Substitutions in a minibinder directed at a PilZ domain

The target is a PilZ domain-containing protein from an unclassified Candidatus Omnitrophota bacterium. Its binding site combines a surface of beta strands with nearby loops and the amino-terminal segment.

Target sequence: MVWNGMDRRKFPRANYKCFVTIRRKDGIQTFTTQTENIGAGGICVILPERLDIFSNTDLIITLIDGGPPLKSAGSVVWTVKSSDPKKAKVNYYDTGIEFVDLTKQQAELIEKIVKDLIALENGK

The binder is a 65-residue protein with three helices.

Starting sequence: SEKEIDEFLDKVSKAYKSILEERDEDKEKAKSELRRLLKKLEAYGDSEEVNFYIRRIRRMLKELQ

Structure prediction before any mutation:
């Protein structure tokens, strides 16, 4: 069963920059970057290369500075090329990756962080 | 062709992202586009790669019902 973990109605997302390492399961290549947003269902990142839709990844995410990394399998659910006219010579790909294999504890941790961050955004 | 499949997958990505980001007007148009793309892929015949994409897009549509 495919889980729609990236659906923002079910899994709110905070515009929060976590360090993430993304490893392609079909190769040895990795990307280390920061998330554009994160929710309990998955992450959005901007990458300099296109990952194939439906491909599988391994994710290592640092949710809390200095804390233990969160490790999860991921599935690419979209990849959309940026069309920024000012950056026409550089390819950037808005990439949605859903978590496939979160434990209940991991999901609850992300939900707490995201809830707190959204509350801070709304209170200001 | 490989180029045609890439173009289909770009359209699938855009449609699916639009649905999941809760843009009401874009959501219904995106669902229609996703169904249209699926129908076109089903007409291309029986390759392992195309069948994989057909199965994944069918599951996307079922989960969005």
């Amino acid at each position: 069963m495919v889980w729609n973990g990236m659906d923002r109605r079910k899994f709110p997302r905070a515009n929060y920059k976590c360090f993430v390492t993304i490893r392609r399961k079909d190769g040895i290549q990795t990307f280390t970057t920061q998330t554009e947003n994160i929710g309990a269902g998955g992450i959005c990142v901007i990458l300099p290369e296109r990952l194939d839709i439906f491909s599988n990844t391994d994710l290592i995410i640092t949710l809390i500075d200095g804390g233990p990394p969160l490790k999860s399998a991921g599935s690419v659910v979209w990849t959309v090329k940026s069309s920024d006219p000012k950056k026409a010579k550089v390819n950037y790909y808005d990439t949605g990756i859903e978590f496939v294999d979160l434990t209940k504890q991991q999901a609850e941790l992300i939900e707490k962080i995201v809830k707190d961050l959204i509350a801070l955004e709304n209170g200001k | 062709s490989e180029k045609e499949i890439d173009e289909f997958l770009d359209k699938v990505s855009k449609a699916y992202k639009s649905i999941l980001e809760e843009r009401d007007e874009d959501k219904e148009k995106a669902k229609s586009e996703l169904r249209r793309l699926l129908k076109k892929l089903e007409a291309y015949g029986d390759s392992e790669e195309v069948n994989f994409y057909i199965r994944r897009i069918r599951r996307m549509l079922k989960e969005l019902q």

Every structure and binding outcome described here is computed, not measured. At the start, binder helix 1 lies against target V77 to V80, while helix 3 meets target F54 and V2. All substitutions are in the binder, and each mutant is built from and compared with the best design so far, the incumbent.

The first mutant changes L to M at position 9 and Y to F at position 53. Binder L9 rests against target I53, and binder Y53 against target F54. The pair is predicted to be strongly deleterious, leaving no reliable binding pose. Both substitutions are conservative, and the contacts do not explain so large a loss.

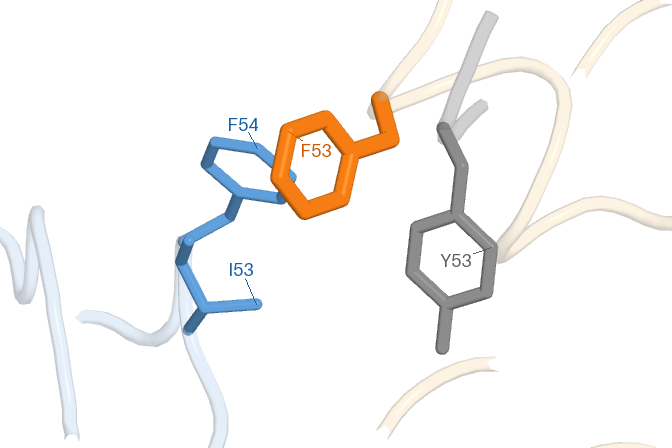
Y to F at position 53, overlaid on the earlier pose near target I53 and F54, with the old side chain gray, the new one orange and target residues blue. Throughout, dashed lines are the polar contacts of just the one model drawn; the discussion ignores those that don't recur across predictions.

Next come D to N at position 10, which forms a salt bridge with target R50, and K to M at position 14, which touches target V80. The combination is predicted to be neutral, and the incumbent stays. N10 hydrogen-bonds to the backbone of target K81, while M14 still meets V80. The new hydrogen bond may offset the lost salt bridge.

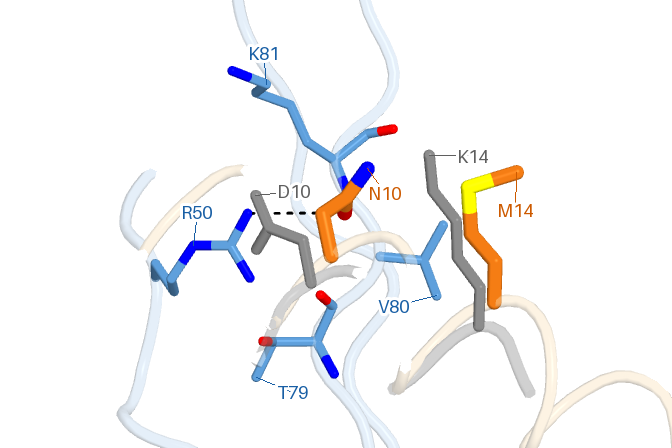
D to N at position 10 and K to M at position 14, with target R50, T79, V80 and K81.

In helix 1, K17 lies against target W78 and pairs with target D94; in helix 3, R56 contacts target F54. A mutant with K to F at position 17 and R to Y at position 56 comes out far behind in the prediction. No dependable pose emerges. Phenylalanine cannot form the salt bridge, although either aromatic ring could be at fault.

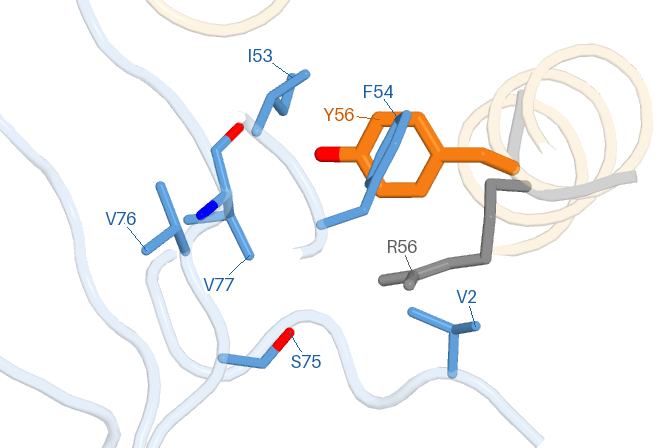
R to Y at position 56, overlaid on the earlier pose near target F54 and V77.

Another mutant combines E to Y at position 21 with E to F at position 63. E21 grazes target R8, R13 and W78, and E63 touches target V2. This is expected to reduce affinity sharply, and the binder cannot be placed with confidence. Removing an acid near two arginines may hurt, as may the added bulk.

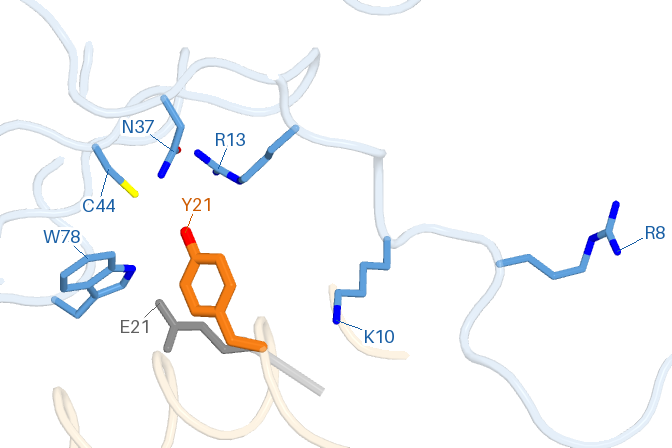
E to Y at position 21, with target R8, R13 and W78.

K to S at position 17 is then tested alone, replacing the lysine that contacts target W78 and D94. The modelled interaction gets much weaker, with no trustworthy pose. This isolates the position. Lysine probably does two jobs here, laying its carbon chain against the tryptophan and presenting a positive charge to the aspartate. Serine can do neither.

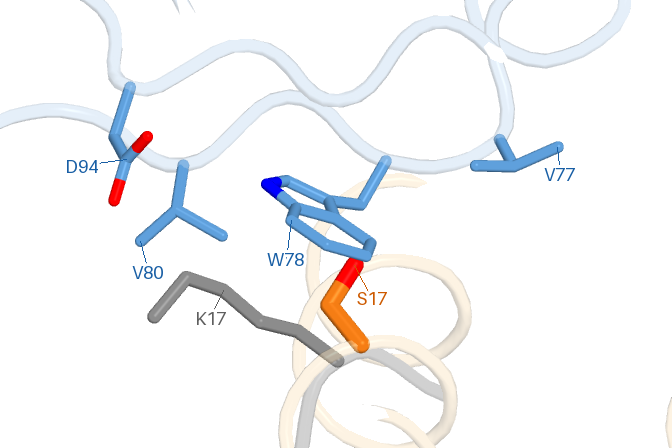
K to S at position 17, overlaid on the earlier pose near target W78, V80 and D94.

The next substitutions are S to L at position 13 and K to F at position 14. S13 sits against target W78 and T79 and hydrogen-bonds to the T79 backbone, while K14 meets target V80. Together they are predicted to weaken binding greatly, and the pose becomes uncertain. Leucine lacks the hydroxyl and may crowd the strand, but the phenylalanine could also contribute.

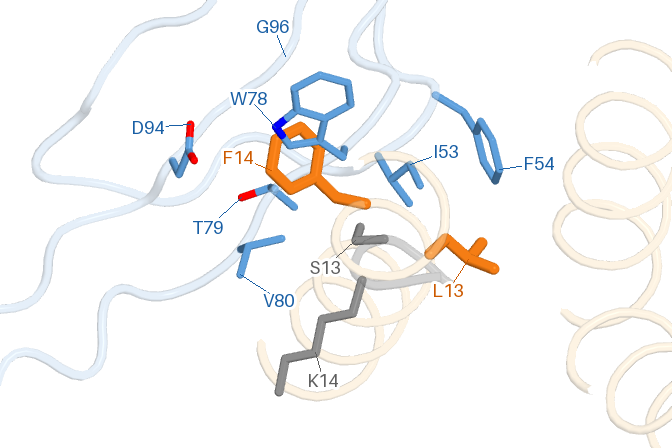
S to L at position 13 and K to F at position 14, overlaid on the earlier pose near target W78, T79 and V80.

K to R at position 27 is paired with Q to N at position 65. K27, in helix 2, lies near the similarly charged target R9, and Q65 has no lasting target contact. The mutant comes out ahead in the prediction and becomes the incumbent. R27 is still near R9 and N65 remains uninvolved, but binder D24 gains a salt bridge with R9. Any benefit therefore seems indirect.

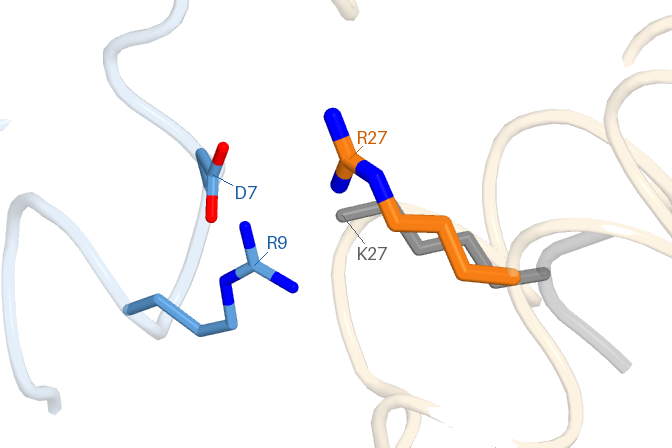
K to R at position 27, with target D7 and R9.

A single substitution, L to N at position 9, replaces the leucine resting on target I53. Predicted binding is essentially unchanged, so leucine is kept. N9 hydrogen-bonds to the I53 backbone and touches target R50, D52 and T79, while binder D10 and D24 lose their salt bridges. The gains and losses appear to balance.

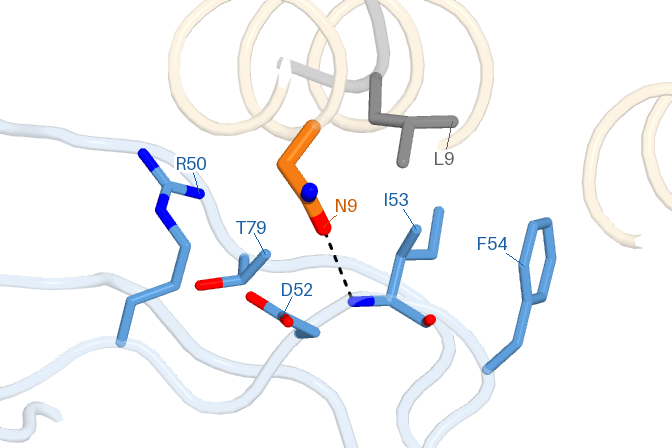
L to N at position 9, with target R50, D52, I53 and T79.

The following mutant has D to E at position 6 and K to E at position 17. D6 makes a backbone hydrogen bond with target R50, and K17 now contacts target W78, V80 and D94. The result is predicted to be highly deleterious, without a credible pose. Charge reversal is the likelier cause, since an acid would face D94.

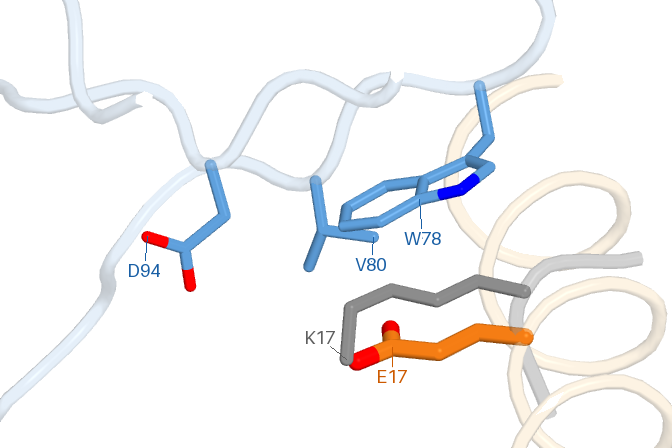
K to E at position 17, with target W78, V80 and D94.

In helix 3, F52 presses against target F54 and R59 brushes target V2. Changing F to L at position 52 and R to I at position 59 is expected to reduce affinity, and neither is kept. Both new residues lack steady target contact, although binder R56 gains a hydrogen bond to the F54 backbone. Losing the contact between aromatic rings is a plausible cost.

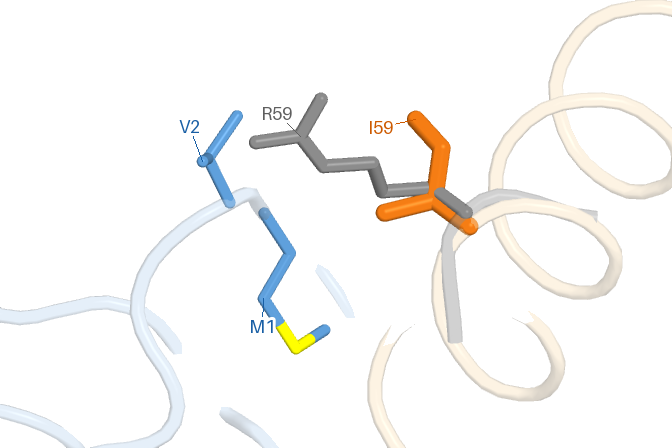
R to I at position 59, with target M1 and V2.

D to Y at position 6 and K to Y at position 17 replace the partners of target R50 and of target W78, V80 and D94, respectively. The modelled interaction becomes far weaker and has no settled pose. The effect of Y6 cannot be separated, but tyrosine, like the other replacements for K17, offers D94 no positive charge.

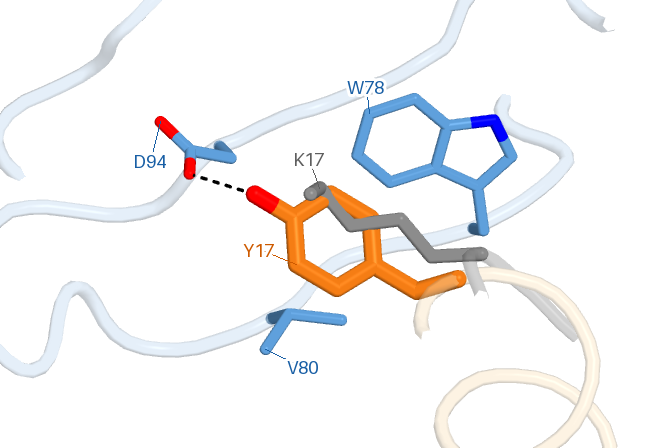
K to Y at position 17, with target W78, V80 and D94.

L to F at position 20 accompanies R to W at position 59. L20 nestles among target M6, D7 and W78, with a main-chain hydrogen bond to target R8; R59 only skims target V2. This mutant comes out behind in the prediction and is dropped. The binder shifts, bringing F20 against target R13, C44, V77, W78 and their neighbors, while W59 grazes target E98. Binder Y16 loses its hydrogen bond to target N4, and binder E21 its salt bridge to R13. The larger rings may fit only by displacing useful interactions.

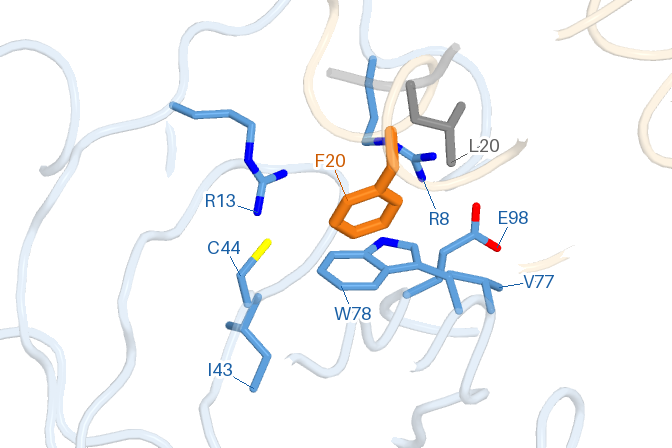
L to F at position 20, with target R8, R13, C44, V77 and W78.

The next pair is D to T at position 6, beside target R50, and R to E at position 27, near target R9. It is predicted to weaken binding substantially. In a shifted pose, T6 hardly reaches R50, E27 has no stable partner, and binder L9 and L20 lose contact with target I53 and M6, respectively. An acid might seem suited to R9, but no pairing forms, perhaps because target D7 is also nearby.

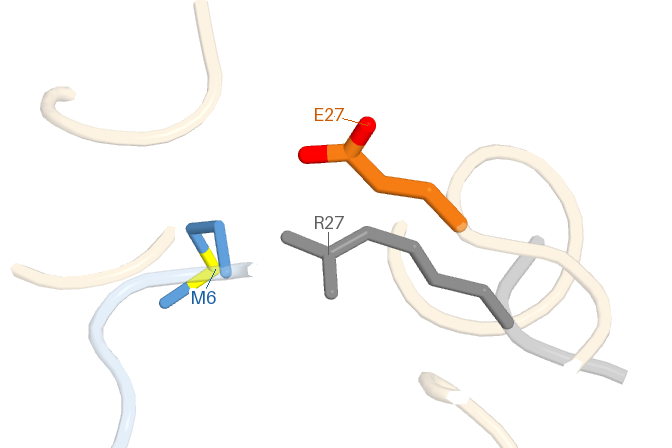
R to E at position 27, with the earlier binder overlaid on the new pose near target M6.

D to E at position 6 now appears alone, lengthening the residue that hydrogen-bonds with target R50. It is predicted to be neutral and is not adopted. E6 forms a salt bridge with R50, evidently without net gain. This tolerance points to position 17 as the source of the loss when both positions became glutamate.

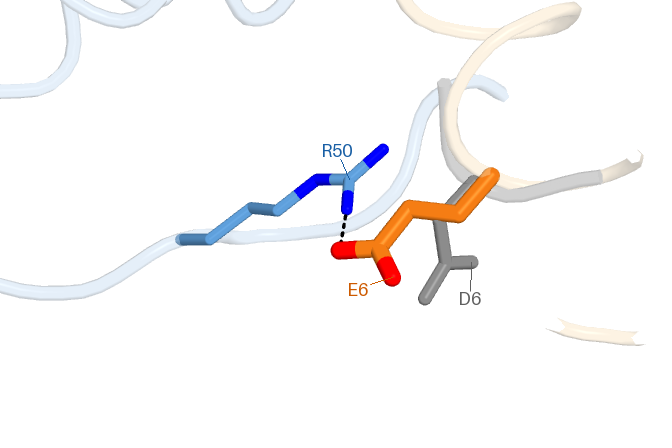
D to E at position 6, with target R50.

In the incumbent, K14 makes only glancing contact with target V80. K to V at position 14 is expected to enhance affinity and is carried forward. V14 sits against V80, where a compact hydrophobic side chain probably fits better than a long, flexible one. Methionine and phenylalanine brought no predicted gain here, though each came with a second substitution.

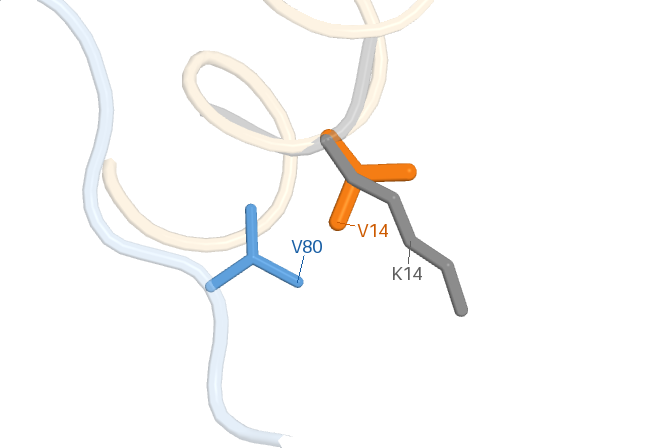
K to V at position 14, with target V80.

R to E at position 23 alters a loop residue with no consistent target contact, and E to K at position 63 alters one now touching target W3. The modelled interaction gets stronger, and both enter the incumbent. E23 lies against target R9, while K63 meets target V2 and N4 and forms a salt bridge with target E98. Binder R27 also pairs with target D7. Better charge matching is a likely reason, though neither substitution is isolated.

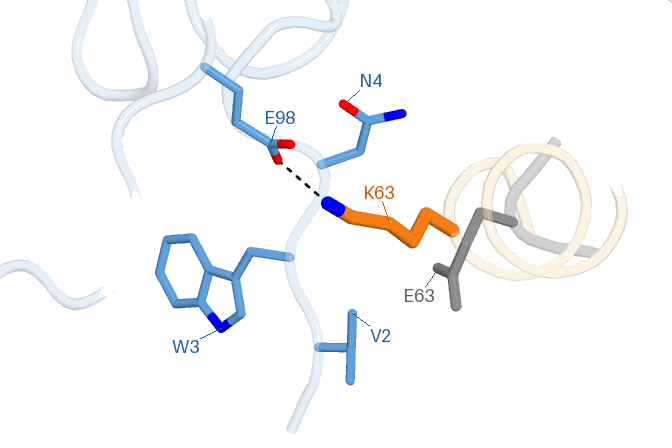
E to K at position 63, with target V2, W3, N4 and E98.

Y to V at position 16 is combined with L to V at position 64. Y16 hydrogen-bonds to target N4 and contacts target V77; L64 just reaches N4. The pair is predicted to be beneficial and is retained. The valines touch the target only lightly, and K63 loses its salt bridge, but binder L20 gains contact with N4 and V77, and binder K17 regains target V80. Smaller side chains may let helix 1 settle more closely.

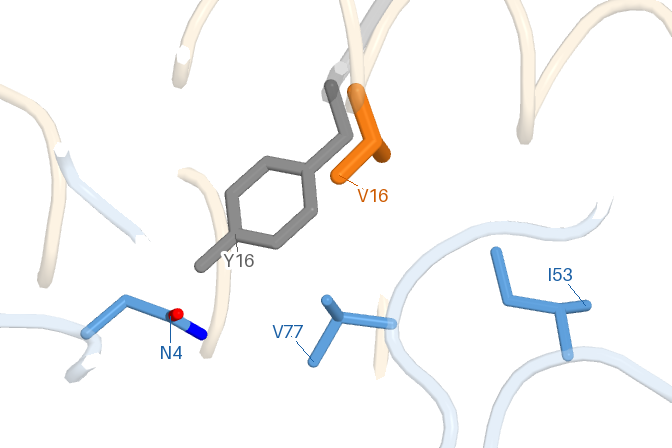
Y to V at position 16, with target N4, I53 and V77.

V to Y at position 16 returns a ring to the residue grazing target V77, alongside G to P at position 45, in a loop without steady target contact. The mutant is predicted to weaken binding, so the incumbent stands. Y16 contacts V77, but the pose moves, separating binder S13 from target T79 and binder L20 from target N4 and M6. This fits a preference for a small residue at 16, although proline could instead distort the loop.

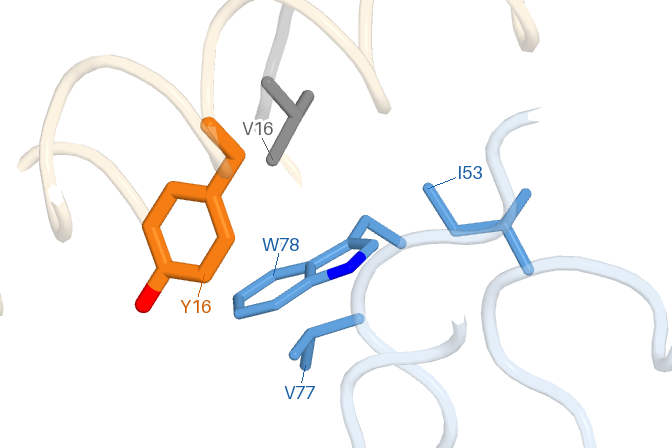
V to Y at position 16, with target I53, V77 and W78.

The best design overall carries V14, V16, E23, R27, K63, V64 and N65. It comes out far ahead of the start in the prediction, with a confidently modelled interface.

Final sequence: SEKEIDEFLDKVSVAVKSILEEEDEDREKAKSELRRLLKKLEAYGDSEEVNFYIRRIRRMLKKVN

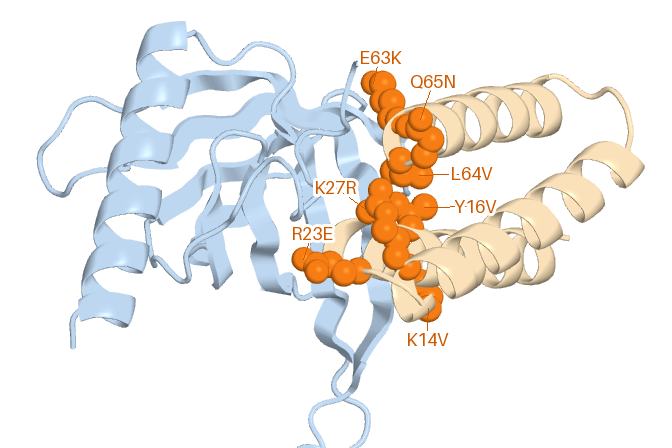
The final complex, with the target pale blue, the binder pale orange and side chains that differ from the start as orange spheres.

The predictions favor a helix laid along target V77 to V80. The clearest preferences are lysine at binder position 17, for target W78 and D94, and valine at 14, for target V80. Evidence from paired substitutions supports serine at 13 against the target backbone, a small residue at 16, leucine at 20, and aromatics at 52 and 53 against target F54. Around this core, the favored design places acids at 6 and 10 for target R50, at 21 for target R13 and at 23 for target R9, with arginine at 27 for target D7 and lysine at 63 beside target W3 and N4. Binder positions 6, 9 and 10 tolerate some polar alternatives. The predictions chiefly discourage losing the positive charge at 17 and adding bulky side chains along the contact face of helix 1.